Substitutions in an antibody Fv against a heavy-metal-associated domain

The target is a heavy-metal-associated domain-containing protein from Pseudomonadota, possibly a single domain of it. The site centres on a helix near its C-terminus and the loop and strand that follow.

Target sequence: MTDGAENKVTLKVEGMTCGHCVGRVQKALDAAPGVISAKVDLDSGTAEISYGAETDIAKLAEIVTESGYPAQAA

Starting Fv: VH: QVQLLESGGGLVQPGGSLRLSCAASGFTFSDYGLSWVRQAPGKGLEWVSGIFPIGGPTYYADSVKGRFTISRDNSKNTLYLQMNSLRAEDTAVYYCARNSEGSPSFSRSGYWGQGTLVTVSS VL: QSVLTQPPSASGTPGQRVTISCSGSSSKFASRYISWYQQLPGTAPKLLIYKNDERPSGVPDRFSGSKSGTSASLAISGLQSEDEADYYCSALDVSTITVVFGGGTKLTVL

This is the structural model for those sequences.
Amino acid sequence: MTDGAENKVTLKVEGMTCGHCVGRVQKALDAAPGVISAKVDLDSGTAEISYGAETDIAKLAEIVTESGYPAQAA
Amino acid sequence: QVQLLESGGGLVQPGGSLRLSCAASGFTFSDYGLSWVRQAPGKGLEWVSGIFPIGGPTYYADSVKGRFTISRDNSKNTLYLQMNSLRAEDTAVYYCARNSEGSPSFSRSGYWGQGTLVTVSS
Amino acid sequence: QSVLTQPPSASGTPGQRVTISCSGSSSKFASRYISWYQQLPGTAPKLLIYKNDERPSGVPDRFSGSKSGTSASLAISGLQSEDEADYYCSALDVSTITVVFGGGTKLTVL
């Protein structure tokens, strides 16, 4: 019960230059196991992610990086 | 059909410089991340450097950081590795590699060239 | 830097199933995607497995990958003499966005 609280992270995401780029990152995160919600922002170059126990920050960074946009925890 | 062809290897003295090229064909070059991977004679594989699509961010192994520069010219479908301040331990076959599948990163190298030999010796 | 550890050698006889292990030295290895490569003598490496257990087109299904905890494995069933090669695991180090290869395993078919 107490471990059911959402975890949150902001990733800094490089190389997003347009809405299509944002869409690719958003789609990758929406499909990722353990992601509750993700808000990808072009202007700030960030992804704000709420996630559960099925995943972790390193896996989320790997997923976004593998989509073509290098990402690291902010 | 995906093809990668490295060139520019040769014999060079320590402290010297060399530029490798990788000519690519059979795919939309600007859509893919690319990398250089090397193998010293009788040794294992060592990832050297990678570049994300379109001239995106570049990354380097610690062993070459500050000495090597990866770049690409999407109009020529060519990947480059500028190698400066060469050392004996840089002696290796250098492979150009592209990711497998439609993934644009460089972590799953599904297509490889035949390699070009760089020898750093006095 | 991340280190991937493989046994330096492995062996089997034709028809056997052999496994080659890969373990990570950095935190969060369990969450990493592992790739496997085959290198036949005198040739460039060939991707066998990516994302822990997926095969590229053209790789026979007798090659399989798995990952559990801090260890990943490449399994080769129905071992053939042509499988004698060096095998490498590989992963992305997400903290540096660099790729790491294991030291390689020389597989001998007896």

All structures and changes in binding described here come from computation, not experiment. Numbering runs sequentially along each chain. Binder residues carry a VH or VL label, and unlabelled residues belong to the target. Each design is made from and compared with the reference, the best design so far, which is initially the starting Fv.

The first design combines VH Pro53Ser, VH Ser107Arg and VL Ser31His, and is expected to be a much weaker binder. In the reference, VH Pro53 grazes Gly68, VH Ser107 hydrogen-bonds to Glu66, and VL Ser31 rests against Lys59. The variant cannot be placed reliably on the target, so the cause is unresolved.

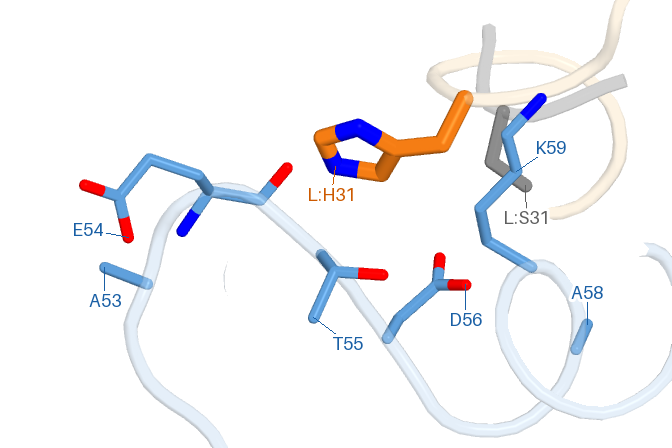
VL Ser31His near Asp56, Ala58 and Lys59, with the old side chain gray, the new one orange and target residues blue. Throughout, dashed lines are the polar contacts of just the one model drawn; the text follows the consensus of the predictions, so the two can differ.

VH Ser107Gly with VL Leu92Tyr is expected to reduce affinity sharply. Glycine removes the hydroxyl that bonds to Glu66, while tyrosine puts a large ring where leucine meets Thr65. Either could hurt, but there is no dependable structure to consult.

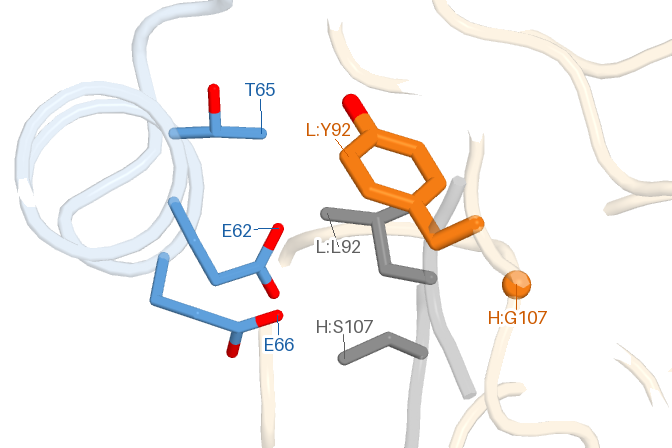
VL Leu92Tyr and VH Ser107Gly beside Glu62, Thr65 and Glu66.

VL Arg32Gln with VL Tyr33Phe is expected to enhance affinity. VL residue 32 only brushes Glu62 in either form. The ring at VL 33 stays against Glu62 and now reaches Lys59, though the backbone hydrogen bond to Glu62 disappears. Elsewhere, VH Asn99 gains a hydrogen bond to Glu66, VH Arg108 forms a salt bridge with Glu62, and VL Leu92 also meets Glu62. The pair may seat the Fv better on the acidic helix, and this design becomes the reference.

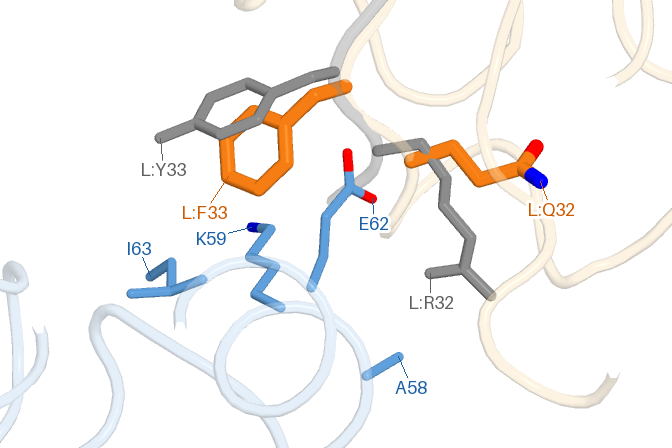
VL Tyr33Phe and VL Arg32Gln near Lys59, Glu62 and Ile63.

With VH Phe52Val, VH Ser103Thr and VL Ser95Lys, a far weaker binder is expected. Valine probably cannot cover Thr65, Gly68 and Pro70 as the phenyl ring does. The hydrogen bonds from VH Ser103 to Glu66 and from the VL Ser95 backbone to Gln72 may also suffer, though no trustworthy complex emerges.

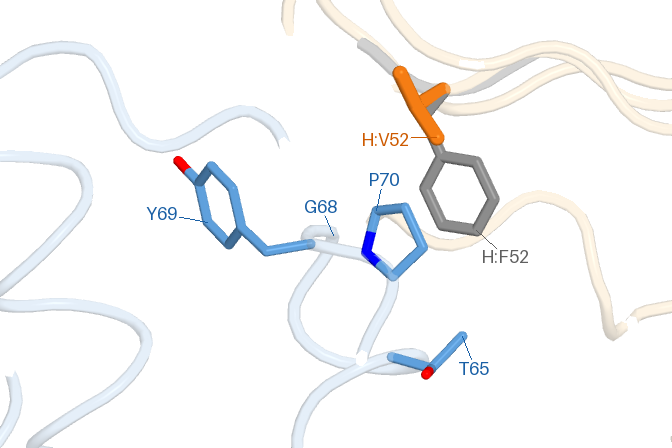
VH Phe52Val overlaid on the earlier pose, near Thr65, Gly68 and Pro70.

Pairing VH Pro53Arg with VH Phe106Tyr is expected to reduce affinity greatly. The proline lies against Gly68, whereas the phenylalanine has no lasting target contact. The variant's placement is too uncertain to show new contacts.

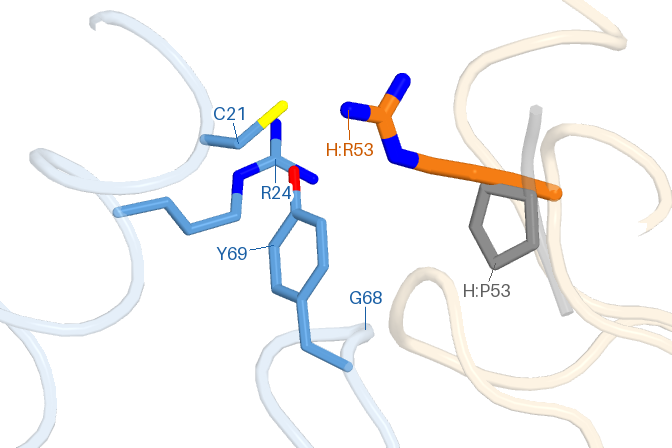
VH Pro53Arg overlaid on the earlier pose, near Cys21, Arg24, Gly68 and Tyr69.

VH Pro53Arg alone is expected to give a much weaker binder. Again no reliable complex results, so this substitution suffices for a large loss. Proline's compact, rigid ring may fit against Gly68 and shape CDR-H2 in a way that neither arginine nor the earlier serine can.

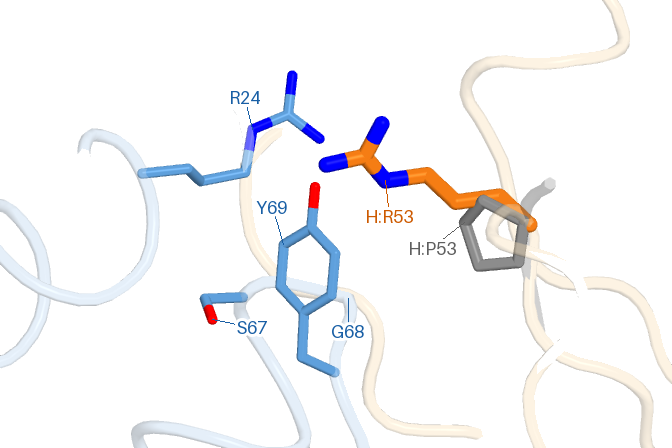
VH Pro53Arg overlaid on the earlier pose, near Arg24, Ser67 and Gly68.

Together, VH Phe52Trp, VH Ser105Leu and VL Ile97Leu are expected to reduce affinity severely. The original residues touch the Thr65, Gly68 and Pro70 patch, Glu66, and Gln72, respectively. The larger VH side chains could crowd the interface, but without a credible structure this is conjecture.

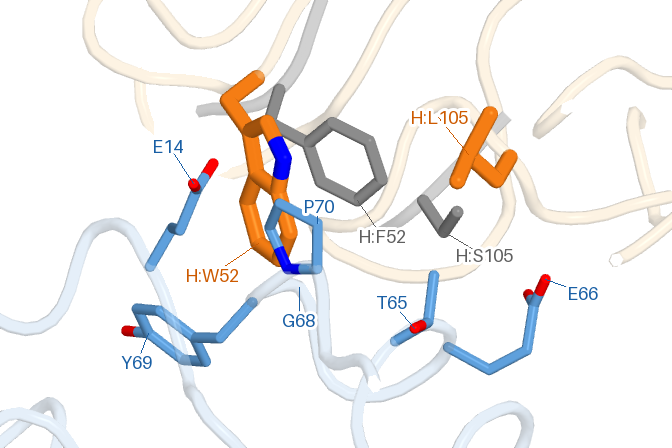
VH Phe52Trp and VH Ser105Leu overlaid on the earlier pose, near Thr65, Glu66, Gly68 and Pro70.

The design carrying VH Ser107Tyr and VL Leu92Lys is expected to bind far more weakly. A bulky ring replaces the serine bonded to Glu66, and a charge replaces the leucine against Glu62 and Thr65. Lysine might seem suited to these glutamates, yet the pair yields no convincing binding mode.

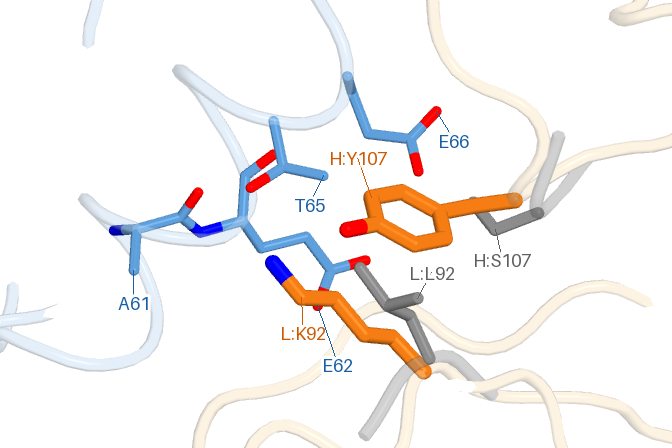
VL Leu92Lys and VH Ser107Tyr overlaid on the earlier pose, near Glu62, Thr65 and Glu66.

For VH Asn99Arg, VH Ser105Tyr and VL Leu92Arg, a large reduction in affinity is expected. Both original VH residues contact Glu66, and the leucine contacts Glu62 and Thr65. The new arrangement is uncertain, but added bulk may outweigh any attraction between opposite charges.

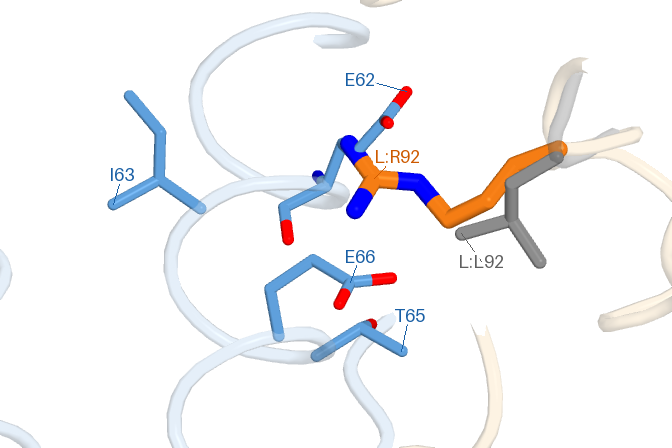
VL Leu92Arg overlaid on the earlier pose, near Glu62, Thr65 and Glu66.

VH Ser105Gly is expected to make a stronger binder. Where serine simply rests on Glu66, glycine forms a backbone-to-backbone hydrogen bond with it. VH Ser107 adds a backbone bond to Glu66, and VL Ile97 reaches Pro70. Glycine's small size and flexibility probably let CDR-H3 settle closer, consistent with the losses in designs carrying leucine or tyrosine here. This becomes the reference.

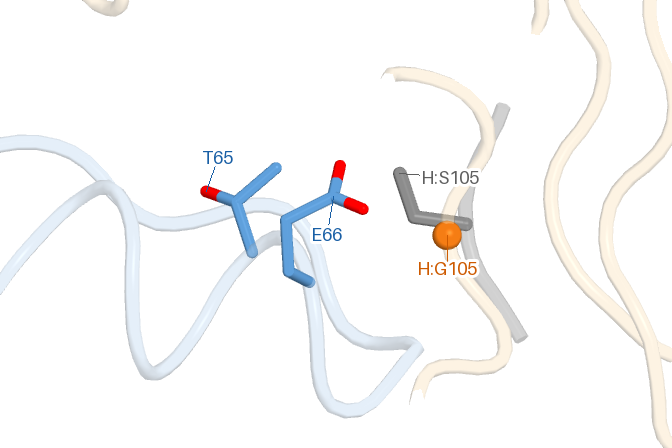
VH Ser105Gly beside Thr65 and Glu66.

VH Pro53Arg with VH Asn99Pro is expected to reduce affinity greatly. In place of the old Gly68 contact, the arginine hydrogen-bonds to Tyr69 but approaches Arg24, which likely repels it. Proline at VH 99 forfeits the bond to Glu66. The VH Ser107 backbone bond also goes, as do the contacts of VH Pro104 with Gly68 and VL Phe33 with Ile63.

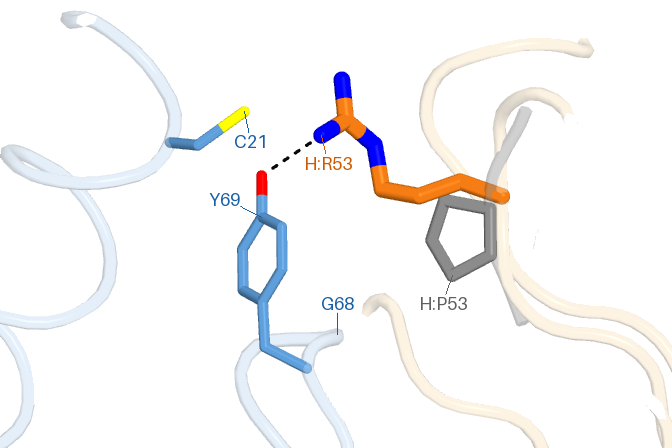
VH Pro53Arg near Cys21, Gly68 and Tyr69.

VH Pro57Ser is expected to leave affinity about unchanged. It trades packing against Glu14 and Pro70 for a hydrogen bond to Glu14. VH Ile54 picks up Gly15 and Tyr69, while VL Leu92 leaves Thr65. Gains and losses apparently cancel, and the substitution is not kept.

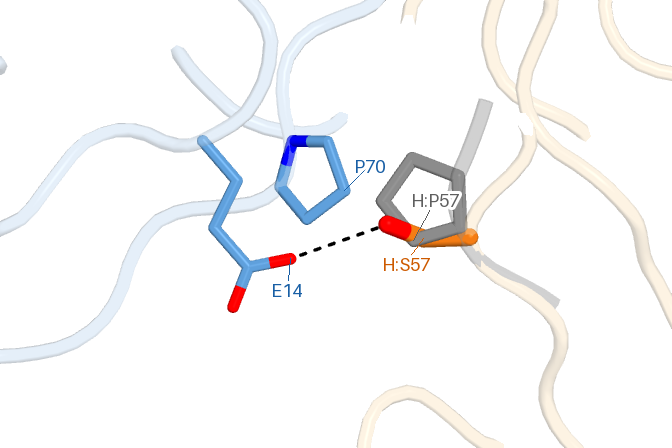
VH Pro57Ser beside Glu14 and Pro70.

Combining VH Pro53Arg, VH Pro57Ser and VL Ile97Met is expected to give a far weaker binder. The replaced residues together touch Glu14, Thr65, Gly68 and Pro70, and the variant has no well-defined placement. The arginine is the likeliest cause, given its effect alone.

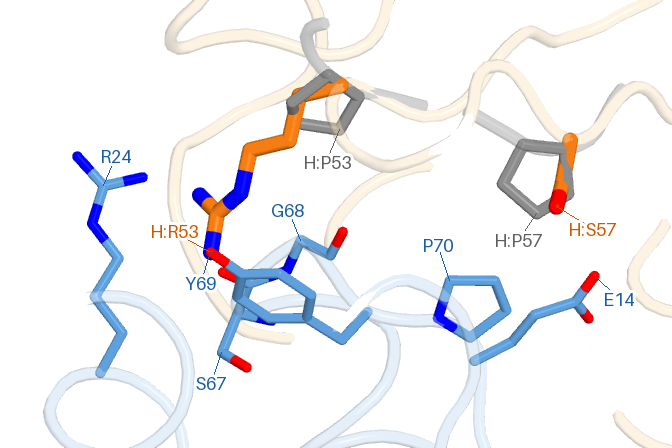
VH Pro53Arg and VH Pro57Ser overlaid on the earlier pose, near Glu14, Arg24, Gly68 and Pro70.

VH Pro104Leu, VH Phe106Tyr and VL Ile97Met together are expected to enhance affinity. Leucine keeps proline's contact with Ser67, exchanges Gly68 for Arg24, and bonds backbone to backbone with Glu66. Tyrosine retains the backbone bond to Glu66 that phenylalanine makes in the reference. The longer methionine adds Gln72 to Thr65 and Pro70, although VH Tyr59 leaves Pro70 and VL Leu92 leaves Thr65. No single substitution can be credited, and all three enter the reference.

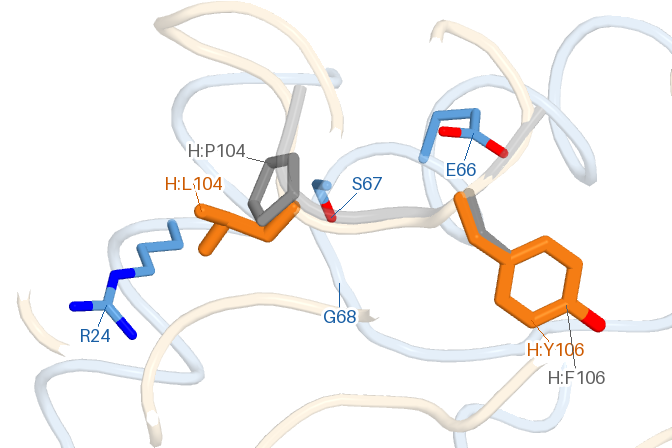
VH Pro104Leu and VH Phe106Tyr near Arg24, Glu66, Ser67 and Gly68.

VH Ser107Glu is expected to reduce affinity sharply. Serine bonds to Glu66 through both backbone and side chain, whereas glutamate sets a negative charge against it. VH Asn99, VH Ser103 and VH Gly105 also lose bonds to Glu66, suggesting that repulsion disrupts the network. A new salt bridge from VL Lys51 to Glu66 and renewed VH Tyr59 contacts with Glu14 and Pro70 do not compensate.

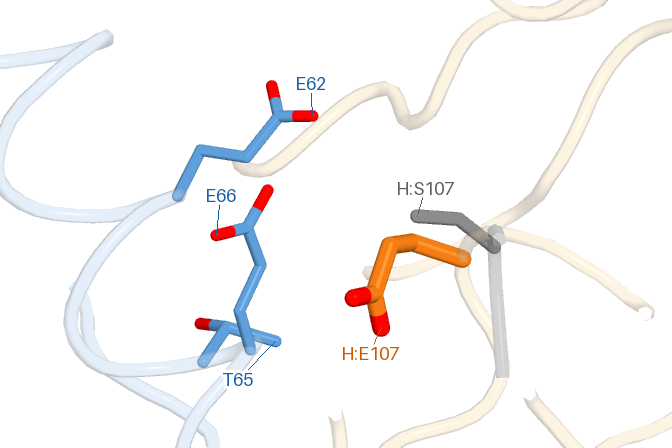
VH Ser107Glu beside Glu62, Thr65 and Glu66.

With VH Ser103Asp, VH Tyr106Leu and VL Phe33Thr, the Fv is expected to be a much weaker binder. Both VH positions lose their hydrogen bonds to Glu66, which the aspartate may repel. Threonine keeps Glu62 but misses Lys59 and Ile63, which the ring covers. The Fv shifts on the target, and VL Leu92 loses Glu62.

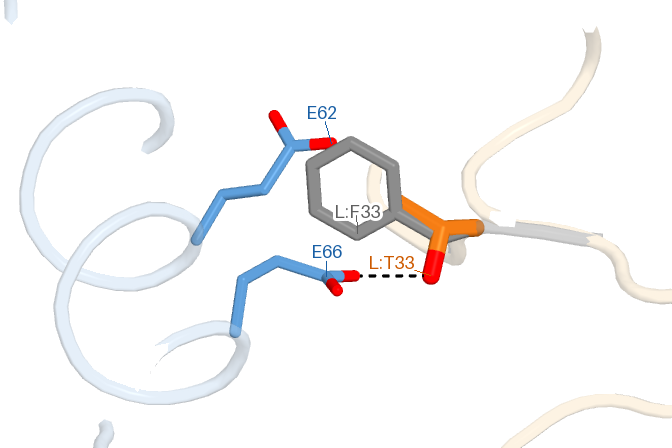
VL Phe33Thr near Glu62 and Glu66, with the old binder overlaid on the new pose.

The best design overall carries VH Pro104Leu, VH Ser105Gly, VH Phe106Tyr, VL Arg32Gln, VL Tyr33Phe and VL Ile97Met. It is expected to be a far stronger binder than the starting Fv, and its interface is modelled with confidence.

Final Fv: VH: QVQLLESGGGLVQPGGSLRLSCAASGFTFSDYGLSWVRQAPGKGLEWVSGIFPIGGPTYYADSVKGRFTISRDNSKNTLYLQMNSLRAEDTAVYYCARNSEGSLGYSRSGYWGQGTLVTVSS VL: QSVLTQPPSASGTPGQRVTISCSGSSSKFASQFISWYQQLPGTAPKLLIYKNDERPSGVPDRFSGSKSGTSASLAISGLQSEDEADYYCSALDVSTMTVVFGGGTKLTVL

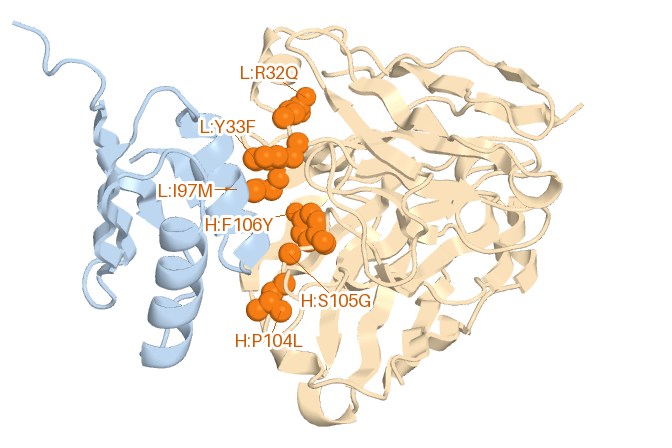
The final complex, with the target pale blue, the binder pale orange and side chains that differ from the start as orange spheres.

The predictions favor a binder that surrounds Glu66 with hydrogen bonds, using small polar side chains at VH 99, 103 and 107 and the backbone of VH 104 to 107, with glycine at VH 105. Salt bridges flank this network, from VH Arg108 to Glu62 and from VH Asp31 to Arg24.

They also favor nonpolar packing around it: VH Phe52 and VL Met97 over Thr65 and Pro70, VH Pro53 at Gly68, VH Leu104 against Arg24 and Ser67, and VL Phe33, VL Leu92 and VL Val94 along the helix. VH 57 accepts proline or serine. The clearest things to avoid are arginine at VH 53 and glutamate at VH 107. Resizing VH Phe52, adding bulk at VH 105, and placing aromatic or positive residues at VL 92 also look unfavorable, though these appear only alongside other substitutions.